# Fitting a minibinder to a TetR/AcrR family regulator

This site posed a problem of mixed chemistry. Its largely helical surface set nonpolar proline, alanine and leucine among charged aspartates and arginines, so a binder had to cover the former without leaving the latter short of water or partners. The target was a TetR/AcrR family transcriptional regulator C-terminal domain-containing protein from Actinomycetes.

Target sequence: MVDAALELTREHGLDGWTIRQLATVLGTWPNTVAHHVGDREDVVAAVVQRVVATMPNPSPELGWQEWFRELLLSGRDVIGRYPGVARRLARDGATVPAALPIMDRGIGLLVSAGFGDRAPLAYGVLLNSAVLLIALDDDRRLVGPSAGEAATALMEMAAPAGAGTGWASLQPWLRASATDSGAVADALYRYTIESVLAGLQADLETMRPH

Starting minibinder, 76 residues: MTLEELEQELRKNIDEYFDENGPDTAKPKRDALYQKFMAKRQRYLEDNPGASKEDSQKFVERIFAEFLAEAARRAQ

Computed backbone of the complex, before any changes:
């Protein structure tokens, strides 16, 4: 049952299938599905649980920066495989039971690093930055326009009046996105994660635990 | 912890659940049970670095589905 719902999610997005479609794939009646799992929201919860439960399990011996780097860079592939799951995690992540061991470990590492009372906020900044970018990629896959289509459209526009170094600096990125939007999205994701890690490290260095 | 020991722990958690709650599977209660399952699975994965994350999760799901089916039977 969860395997079939995962496949429907991979194909149509988390919000793009119905209990009737799931029952058809399973070769059964909609109320047979409801009897085993409950309504559509219960099936959605089971899908999200499975996706989170297969997240990478970074070594407990890693320092907090490398632990989060490994979690968020590798985890992108797991979550991104199922459009809509990232948005659901951004909205409801605290109530997903499979997420609790990850949150406990991650916040615990931040406490040990010296973030003190800010550890939950630092965790939130790291997770939300990653999850919201994945959710944006999902929207582009499901609804469009793709980043490449948008870049092509922008390059076809005449340069804005008064365009300067900002517009000129953008052009190579627009060409890259039009050619390979996946590589540009990857670059942005990595740059975002590293920037947040560097910012949190700088914040940590200004703290004075007493 | 072996896979057999993991199964024994999960089934023990189910027995304790029914002792405390009867067949009531309201979301806060069943989520608390599922969290116990995830904690036991995490210990299993730590003890068995080569174990498949997907296979262990599918295993936990089968045991949890059995719990839901049994709760439904008891509620009738």
């Amino acid at each position: 049952m969860v395997d079939a719902a995962l496949e429907l999610t991979r194909e149509h997005g988390l919000d793009g299938w119905t209990i009737r479609q799931l029952a058809t794939v399973l070769g059964t009646w909609p109320n047979t599905v409801a009897h085993h799992v409950g309504d559509r929201e219960d099936v959605v919860a089971a899908v999200v649980q499975r996706v989170v439960a297969t997240m990478p399990n970074p070594s407990p011996e890693l320092g907090w920066q490398e632990w989060f780097r490994e979690l968020l860079l590798s985890g992108r592939d797991v979550i991104g495989r199922y459009p809509g799951v990232a948005r659901r995690l951004a909205r409801d992540g605290a109530t997903v039971p499979a997420a609790l061991p990850i949150m406990d470990r991650g916040i615990g590492l931040l406490v040990s690093a010296g973030f003190g009372d800010r550890a939950p906020l630092a965790y939130g900044v790291l997770l939300n930055s990653a999850v919201l970018l994945i959710a944006l990629d999902d929207d582009r896959r499901l609804v469009g326009p793709s980043a490449g289509e948008a870049a092509t459209a922008l390059m076809e526009m005449a340069a804005p009046a008064g365009a300067g170094t900002g517009w000129a600096s953008l052009q190579p990125w627009l060409r890259a996105s039009a050619t390979d939007s996946g590589a540009v999205a990857d670059a942005l994701y990595r740059y975002t994660i590293e920037s947040v890690l560097a910012g949190l490290q700088a914040d940590l260095e200004t703290m004075r635990p007493h | 912890m072996t896979l057999e020991e993991l199964e024994q722990e999960l089934r023990k958690n189910i027995d304790e659940y029914f002792d405390e709650n009867g067949p009531d599977t309201a979301k806060p209660k069943r989520d608390a049970l599922y969290q116990k399952f995830m904690a036991k699975r995490q210990r299993y994965l730590e003890d068995n670095p080569g174990a498949s994350k997907e296979d262990s999760q599918k295993f936990v799901e089968r045991i949890f589905a059995e719990f839901l089916a049994e709760a439904a039977r008891r509620a009738q």

All structures and outcomes here were computed, and none was measured in an assay. Each step mutated the parent, meaning the best design up to that point, and was compared with it.

## Step 1: Ala39Phe and Gln57Met

Ala39, in binder helix 2, had no steady target contact, while Gln57, in helix 3, lay against target Arg50 and Ala53. The predicted interface with Ala39Phe and Gln57Met was far better than the parent's, and both were carried forward.

Phe39 reached target Leu100, Pro101 and Asp104, and Met57 added target Gln49 to the earlier contacts. Binder Met38 also gained target Pro101. The ring plausibly covered surface that alanine could not reach, although neither mutation was tested alone.

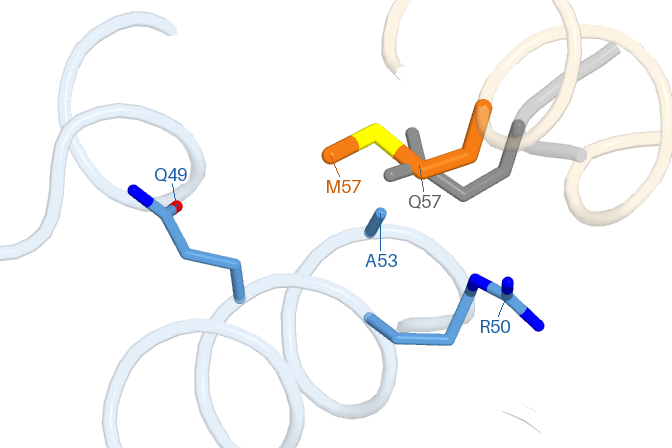
Gln57Met beside target Gln49, Arg50 and Ala53, with the old side chain gray, the new one orange and target residues blue. Throughout, dashed lines are the polar contacts of just the one model drawn; the description keeps to bonds found in a majority of the models.

## Step 2: Met38Arg and Lys58Leu

Binder Met38 rested on target Pro97, Ala98 and Pro101, and Lys58, in helix 3, formed a salt bridge with target Asp3 while touching Arg50. Together the mutations were predicted to hurt binding badly, and the parent stayed.

The variant could not be placed reliably on the target. Forcing charge onto a nonpolar patch and removing a salt bridge could each have contributed.

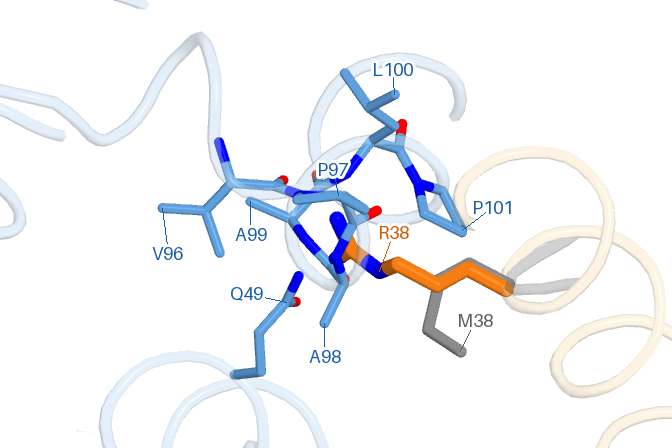
Met38Arg laid onto the parent's pose, with target Gln49 and Val96 through Pro101.

## Step 3: Lys27Ser and Lys53Pro

Lys27, in binder helix 2, had no consistent partner, and Lys53, in helix 3, touched target Thr54. Predicted affinity for the variant stayed about the same, so neither mutation was kept.

Ser27 also lacked a partner, and Pro53 still met Thr54. Contacts elsewhere were both gained and lost. Neither lysine's charge seemed essential.

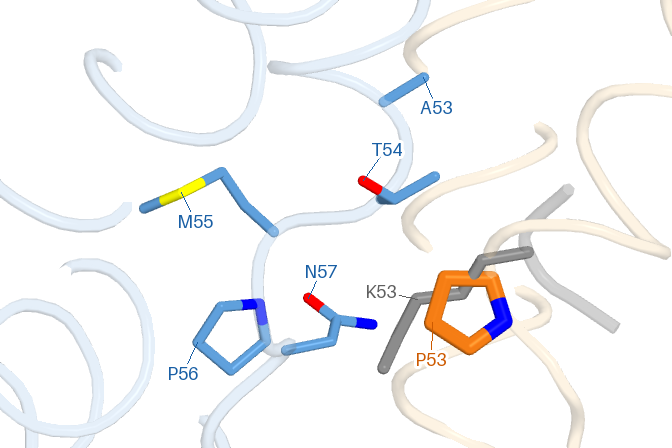
Lys53Pro beside target Ala53 through Asn57.

## Step 4: Lys53Met and Met57Gln

Lys53Met replaced the binder lysine lying on target Thr54, and Met57Gln restored glutamine where methionine had touched target Gln49, Arg50 and Ala53. After these mutations, computed affinity was higher, and the variant became the parent.

Met53 lay against Asn57 in a target loop, Gln57 touched only Ala53, and binder Glu61 regained packing against target Arg50. The credit could not be divided, but Met57 appeared dispensable, which pointed toward Phe39 as the useful change in step 1.

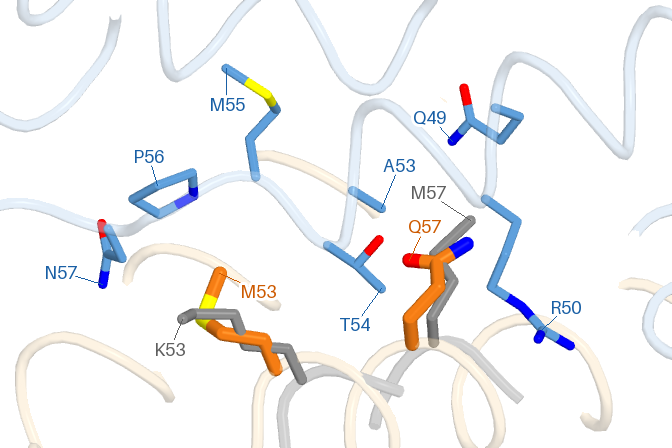
Lys53Met and Met57Gln with target Gln49, Arg50 and Ala53 through Asn57.

## Step 5: Arg41Gln and Glu61Trp

Arg41, in binder helix 2, hydrogen-bonded to the backbone of target Ala53, and Glu61, in helix 3, formed a salt bridge with target Arg50. With both mutations present, modelled binding appeared greatly diminished, and they were dropped.

No dependable pose emerged. Glutamine may have been too short to reach the backbone, and tryptophan offered bulk without a complementary charge.

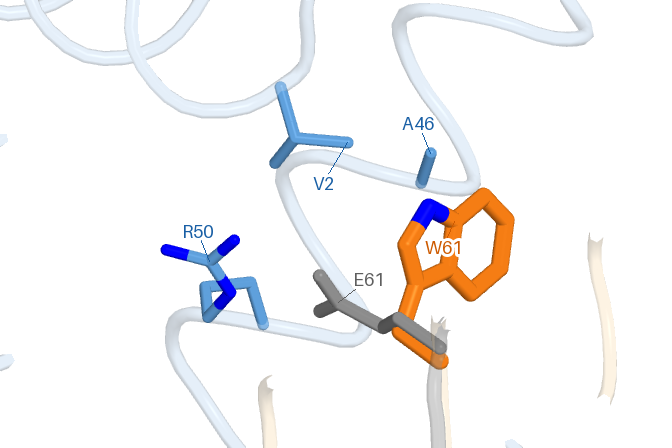
Glu61Trp laid onto the parent's pose, near target Val2, Ala46 and Arg50.

## Step 6: Lys58Tyr

Binder Lys58 paired with target Asp3 but also lay against the like-charged target Arg50. The modelled interface for Lys58Tyr was worse than the parent's, so lysine remained.

Tyr58 touched both residues and hydrogen-bonded to Asp3. A neutral hydrogen bond apparently did not replace the salt bridge, even with the repulsion from Arg50 removed.

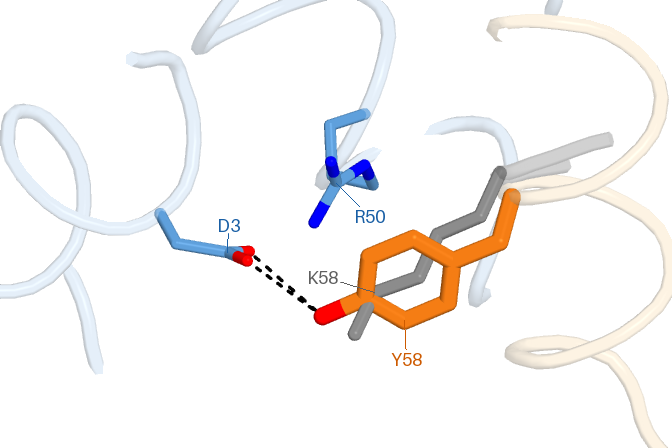
Lys58Tyr with target Asp3 and Arg50.

## Step 7: Gln42Tyr and Glu54Tyr

Gln42, in binder helix 2, hydrogen-bonded to target Asn57 and touched Pro101. Glu54, in helix 3, sat near the similarly negative target Asp3. The two tyrosines were predicted to hurt binding severely and were not kept.

The complex had no trustworthy arrangement. Any relief of charge repulsion may have been outweighed by a lost hydrogen bond or by crowding from the rings.

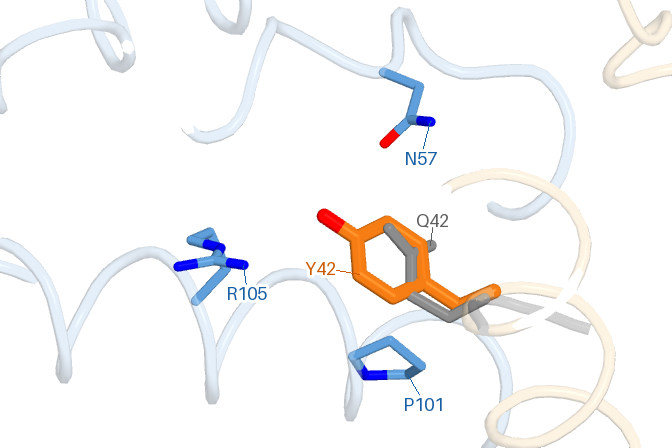
Gln42Tyr laid onto the parent's pose, with target Asn57, Pro101 and Arg105.

## Step 8: Glu61Gln

Binder Glu61 met target Arg50 through both packing and a salt bridge. Predicted affinity for the Glu61Gln variant fell sharply, and glutamate stayed.

No clear binding pose remained. Because glutamine preserves roughly the size of glutamate, the missing negative charge was the likely cause, and the same loss might have sufficed in step 5.

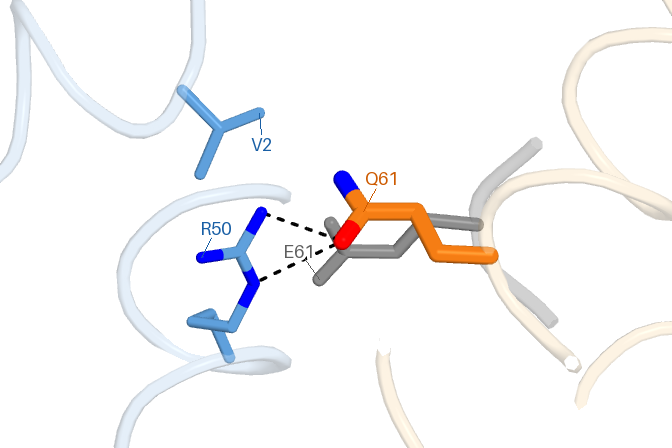
Glu61Gln beside target Val2 and Arg50.

## Step 9: Leu45Ser

Leu45, in binder helix 2, only grazed target Asn57. After Leu45Ser, expected affinity was far lower, and the parent was retained.

Ser45 settled against Asn57 and binder Met53 and Glu54 gained target Thr54, but the distant salt bridge from binder Arg30 to target Asp42 disappeared. The local contacts did not explain so large a loss. Leucine may have supported the binder's own helical structure.

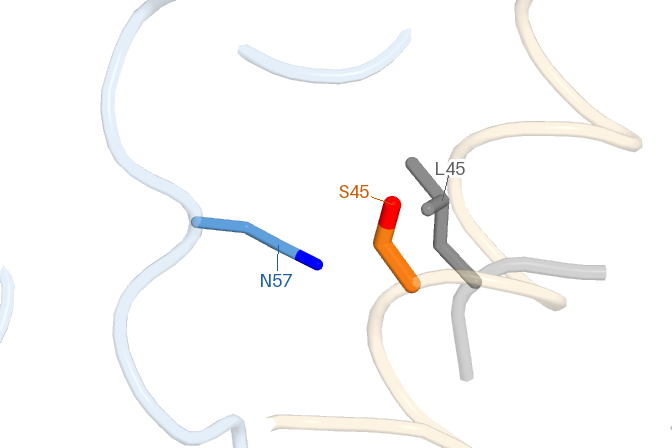
Leu45Ser next to target Asn57.

## Step 10: Arg30His and Met38Trp

In binder helix 2, Arg30 paired with target Asp42, and Met38 covered target Pro97, Ala98 and Pro101. In the presence of histidine and tryptophan, computed binding appeared much weaker, so both were discarded.

The binder's placement was uncertain. Histidine, shorter and mostly neutral, probably could not maintain the salt bridge, and tryptophan may have been too large for the patch.

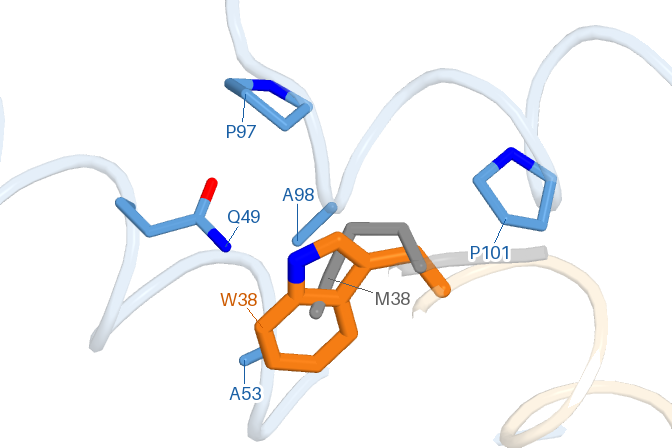
Met38Trp among target Gln49, Ala53, Pro97, Ala98 and Pro101.

## Step 11: Arg30Met

Arg30Met put a long, uncharged side chain in place of the binder's partner for target Asp42. The predicted interface was worse than the parent's, and arginine was kept.

Met30 made no lasting target contact, suggesting that the position's value lay in its salt bridge.

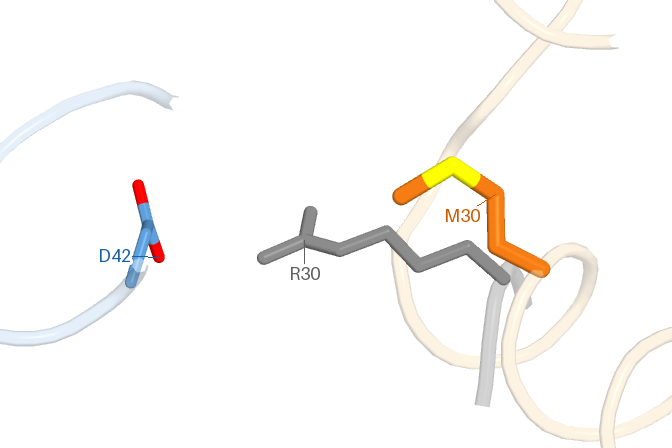
Arg30Met with target Asp42.

## Step 12: Asp31Thr and Leu45Ile

In binder helix 2, Asp31 lay against target Pro97, and Leu45 brushed target Asn57. The pair of mutations left predicted binding essentially unchanged and was not adopted.

Thr31 made only slight contact with Pro97, while Ile45 sat more fully against Asn57. Isoleucine may have preserved a nonpolar role that serine could not, although offsetting effects were also possible.

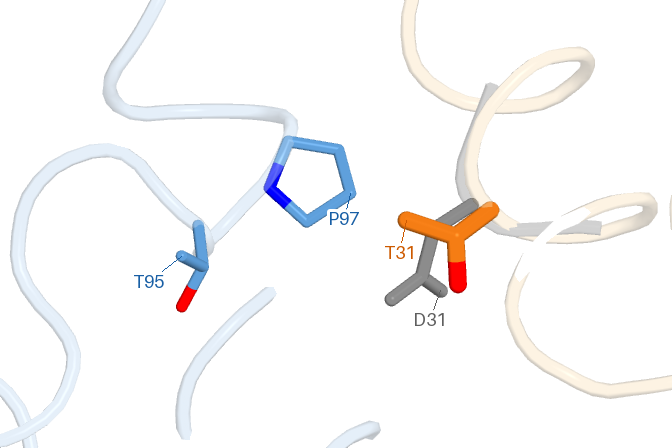
Asp31Thr near target Thr95 and Pro97.

## Step 13: Tyr34Met

Tyr34, in binder helix 2, touched target Gln49 and Pro97. After Tyr34Met, modelled affinity was higher, and this variant became the parent.

Met34 retained only Pro97, so added contact did not explain the gain. A flexible, nonpolar chain may have fitted the proline ring more comfortably than the rigid phenol.

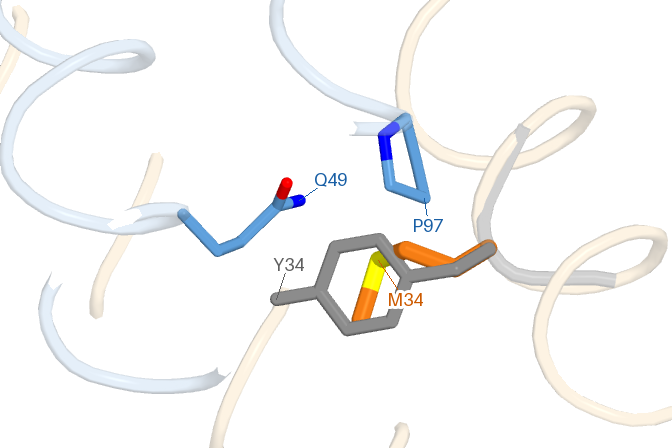
Tyr34Met with target Gln49 and Pro97.

## Step 14: Asp31Leu and Leu45Asn

In this parent, binder Asp31 and Leu45 only skimmed target Pro97 and Asn57, respectively. With both mutations present, predicted binding appeared diminished, and neither was carried forward.

Both contacts stayed marginal. Binder Gln42 moved its hydrogen bond from target Asn57 to the Pro101 backbone, and binder Lys27 gained a salt bridge with target Asp42. A cost for polarity at position 45 would fit steps 9 and 12, but Leu31 could also have contributed.

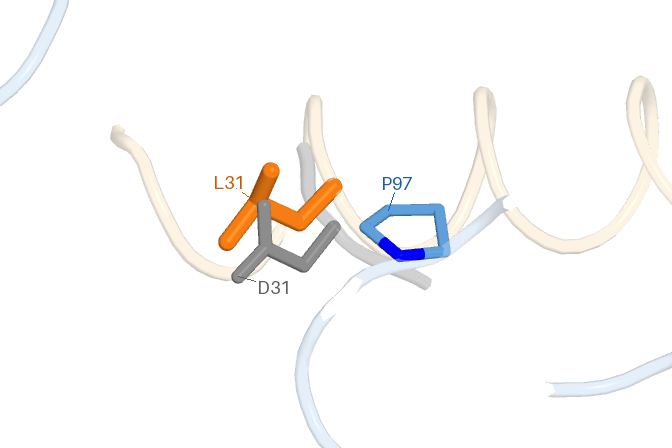
Asp31Leu beside target Pro97.

## Step 15: Gln35Tyr and Glu61Asp

Gln35, in binder helix 2, rested on target Pro97 and Leu100, while binder Glu61 paired with target Arg50. The computed interface for the variant was worse, so the parent stood.

Tyr35 touched the same residues. Asp61 kept the salt bridge, but neither it nor binder Lys58 still packed against Arg50. The shorter acid may have loosened that cluster, or tyrosine may have been too bulky.

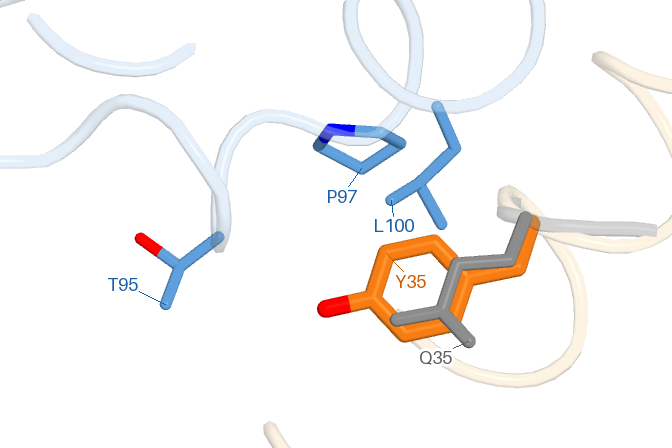
Gln35Tyr with target Thr95, Pro97 and Leu100.

## Step 16: Gln35Ala and Glu46Asp

These mutations shortened two side chains in binder helix 2: Gln35, which touched target Pro97 and Leu100, and Glu46, which formed a salt bridge with target Arg105. Together they were predicted to help binding, and both were kept.

Ala35 scarcely reached its two neighbours, and Asp46 preserved the salt bridge. Alanine may have eased crowding or stabilized the helix, but the contributions were not separated.

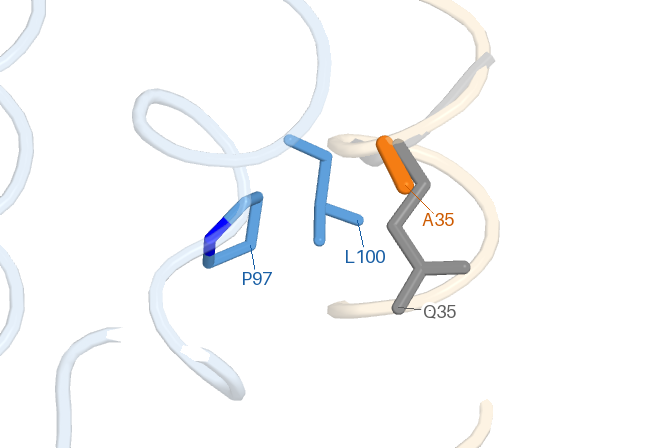
Gln35Ala beside target Pro97 and Leu100.

## The resulting design

The best design came from step 16 and differed from the start by Tyr34Met, Gln35Ala, Ala39Phe, Glu46Asp and Lys53Met. Its predicted binding was far better than the starting design's, and its interface was modelled with confidence.

Final sequence: MTLEELEQELRKNIDEYFDENGPDTAKPKRDALMAKFMFKRQRYLDDNPGASMEDSQKFVERIFAEFLAEAARRAQ

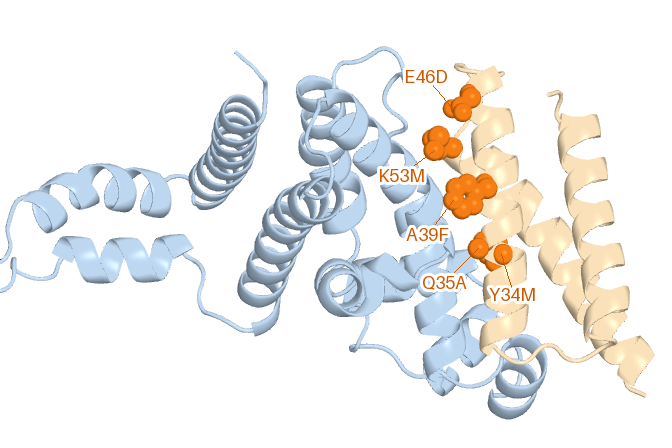
The final complex, with the target pale blue, the binder pale orange and side chains that differ from the start as orange spheres.

## What the target wanted from a binder

The predictions favored a nonpolar centre, with binder Met34, Met38 and Phe39 covering target Pro97, Ala98, Leu100 and Pro101. Around it they favored complementary charges: binder Arg30 for target Asp42, Lys58 for Asp3 and especially Glu61 for Arg50, each supported by a single mutation. The best design also kept an acid at binder position 46 facing target Arg105, and hydrogen bonds from binder Arg41 and Gln42 to the target's Ala53 backbone and Asn57, though these were never tested alone.

On the binder, leucine or isoleucine was preferred at position 45, while Ala35 and Met53 each belonged to a favorable pair. The predictions argued against neutralizing positions 30, 58 or 61 and against making position 45 polar. Less certainly, since the evidence came from paired mutations, they disfavored arginine or tryptophan at 38 and tyrosine at 35, 42 or 54.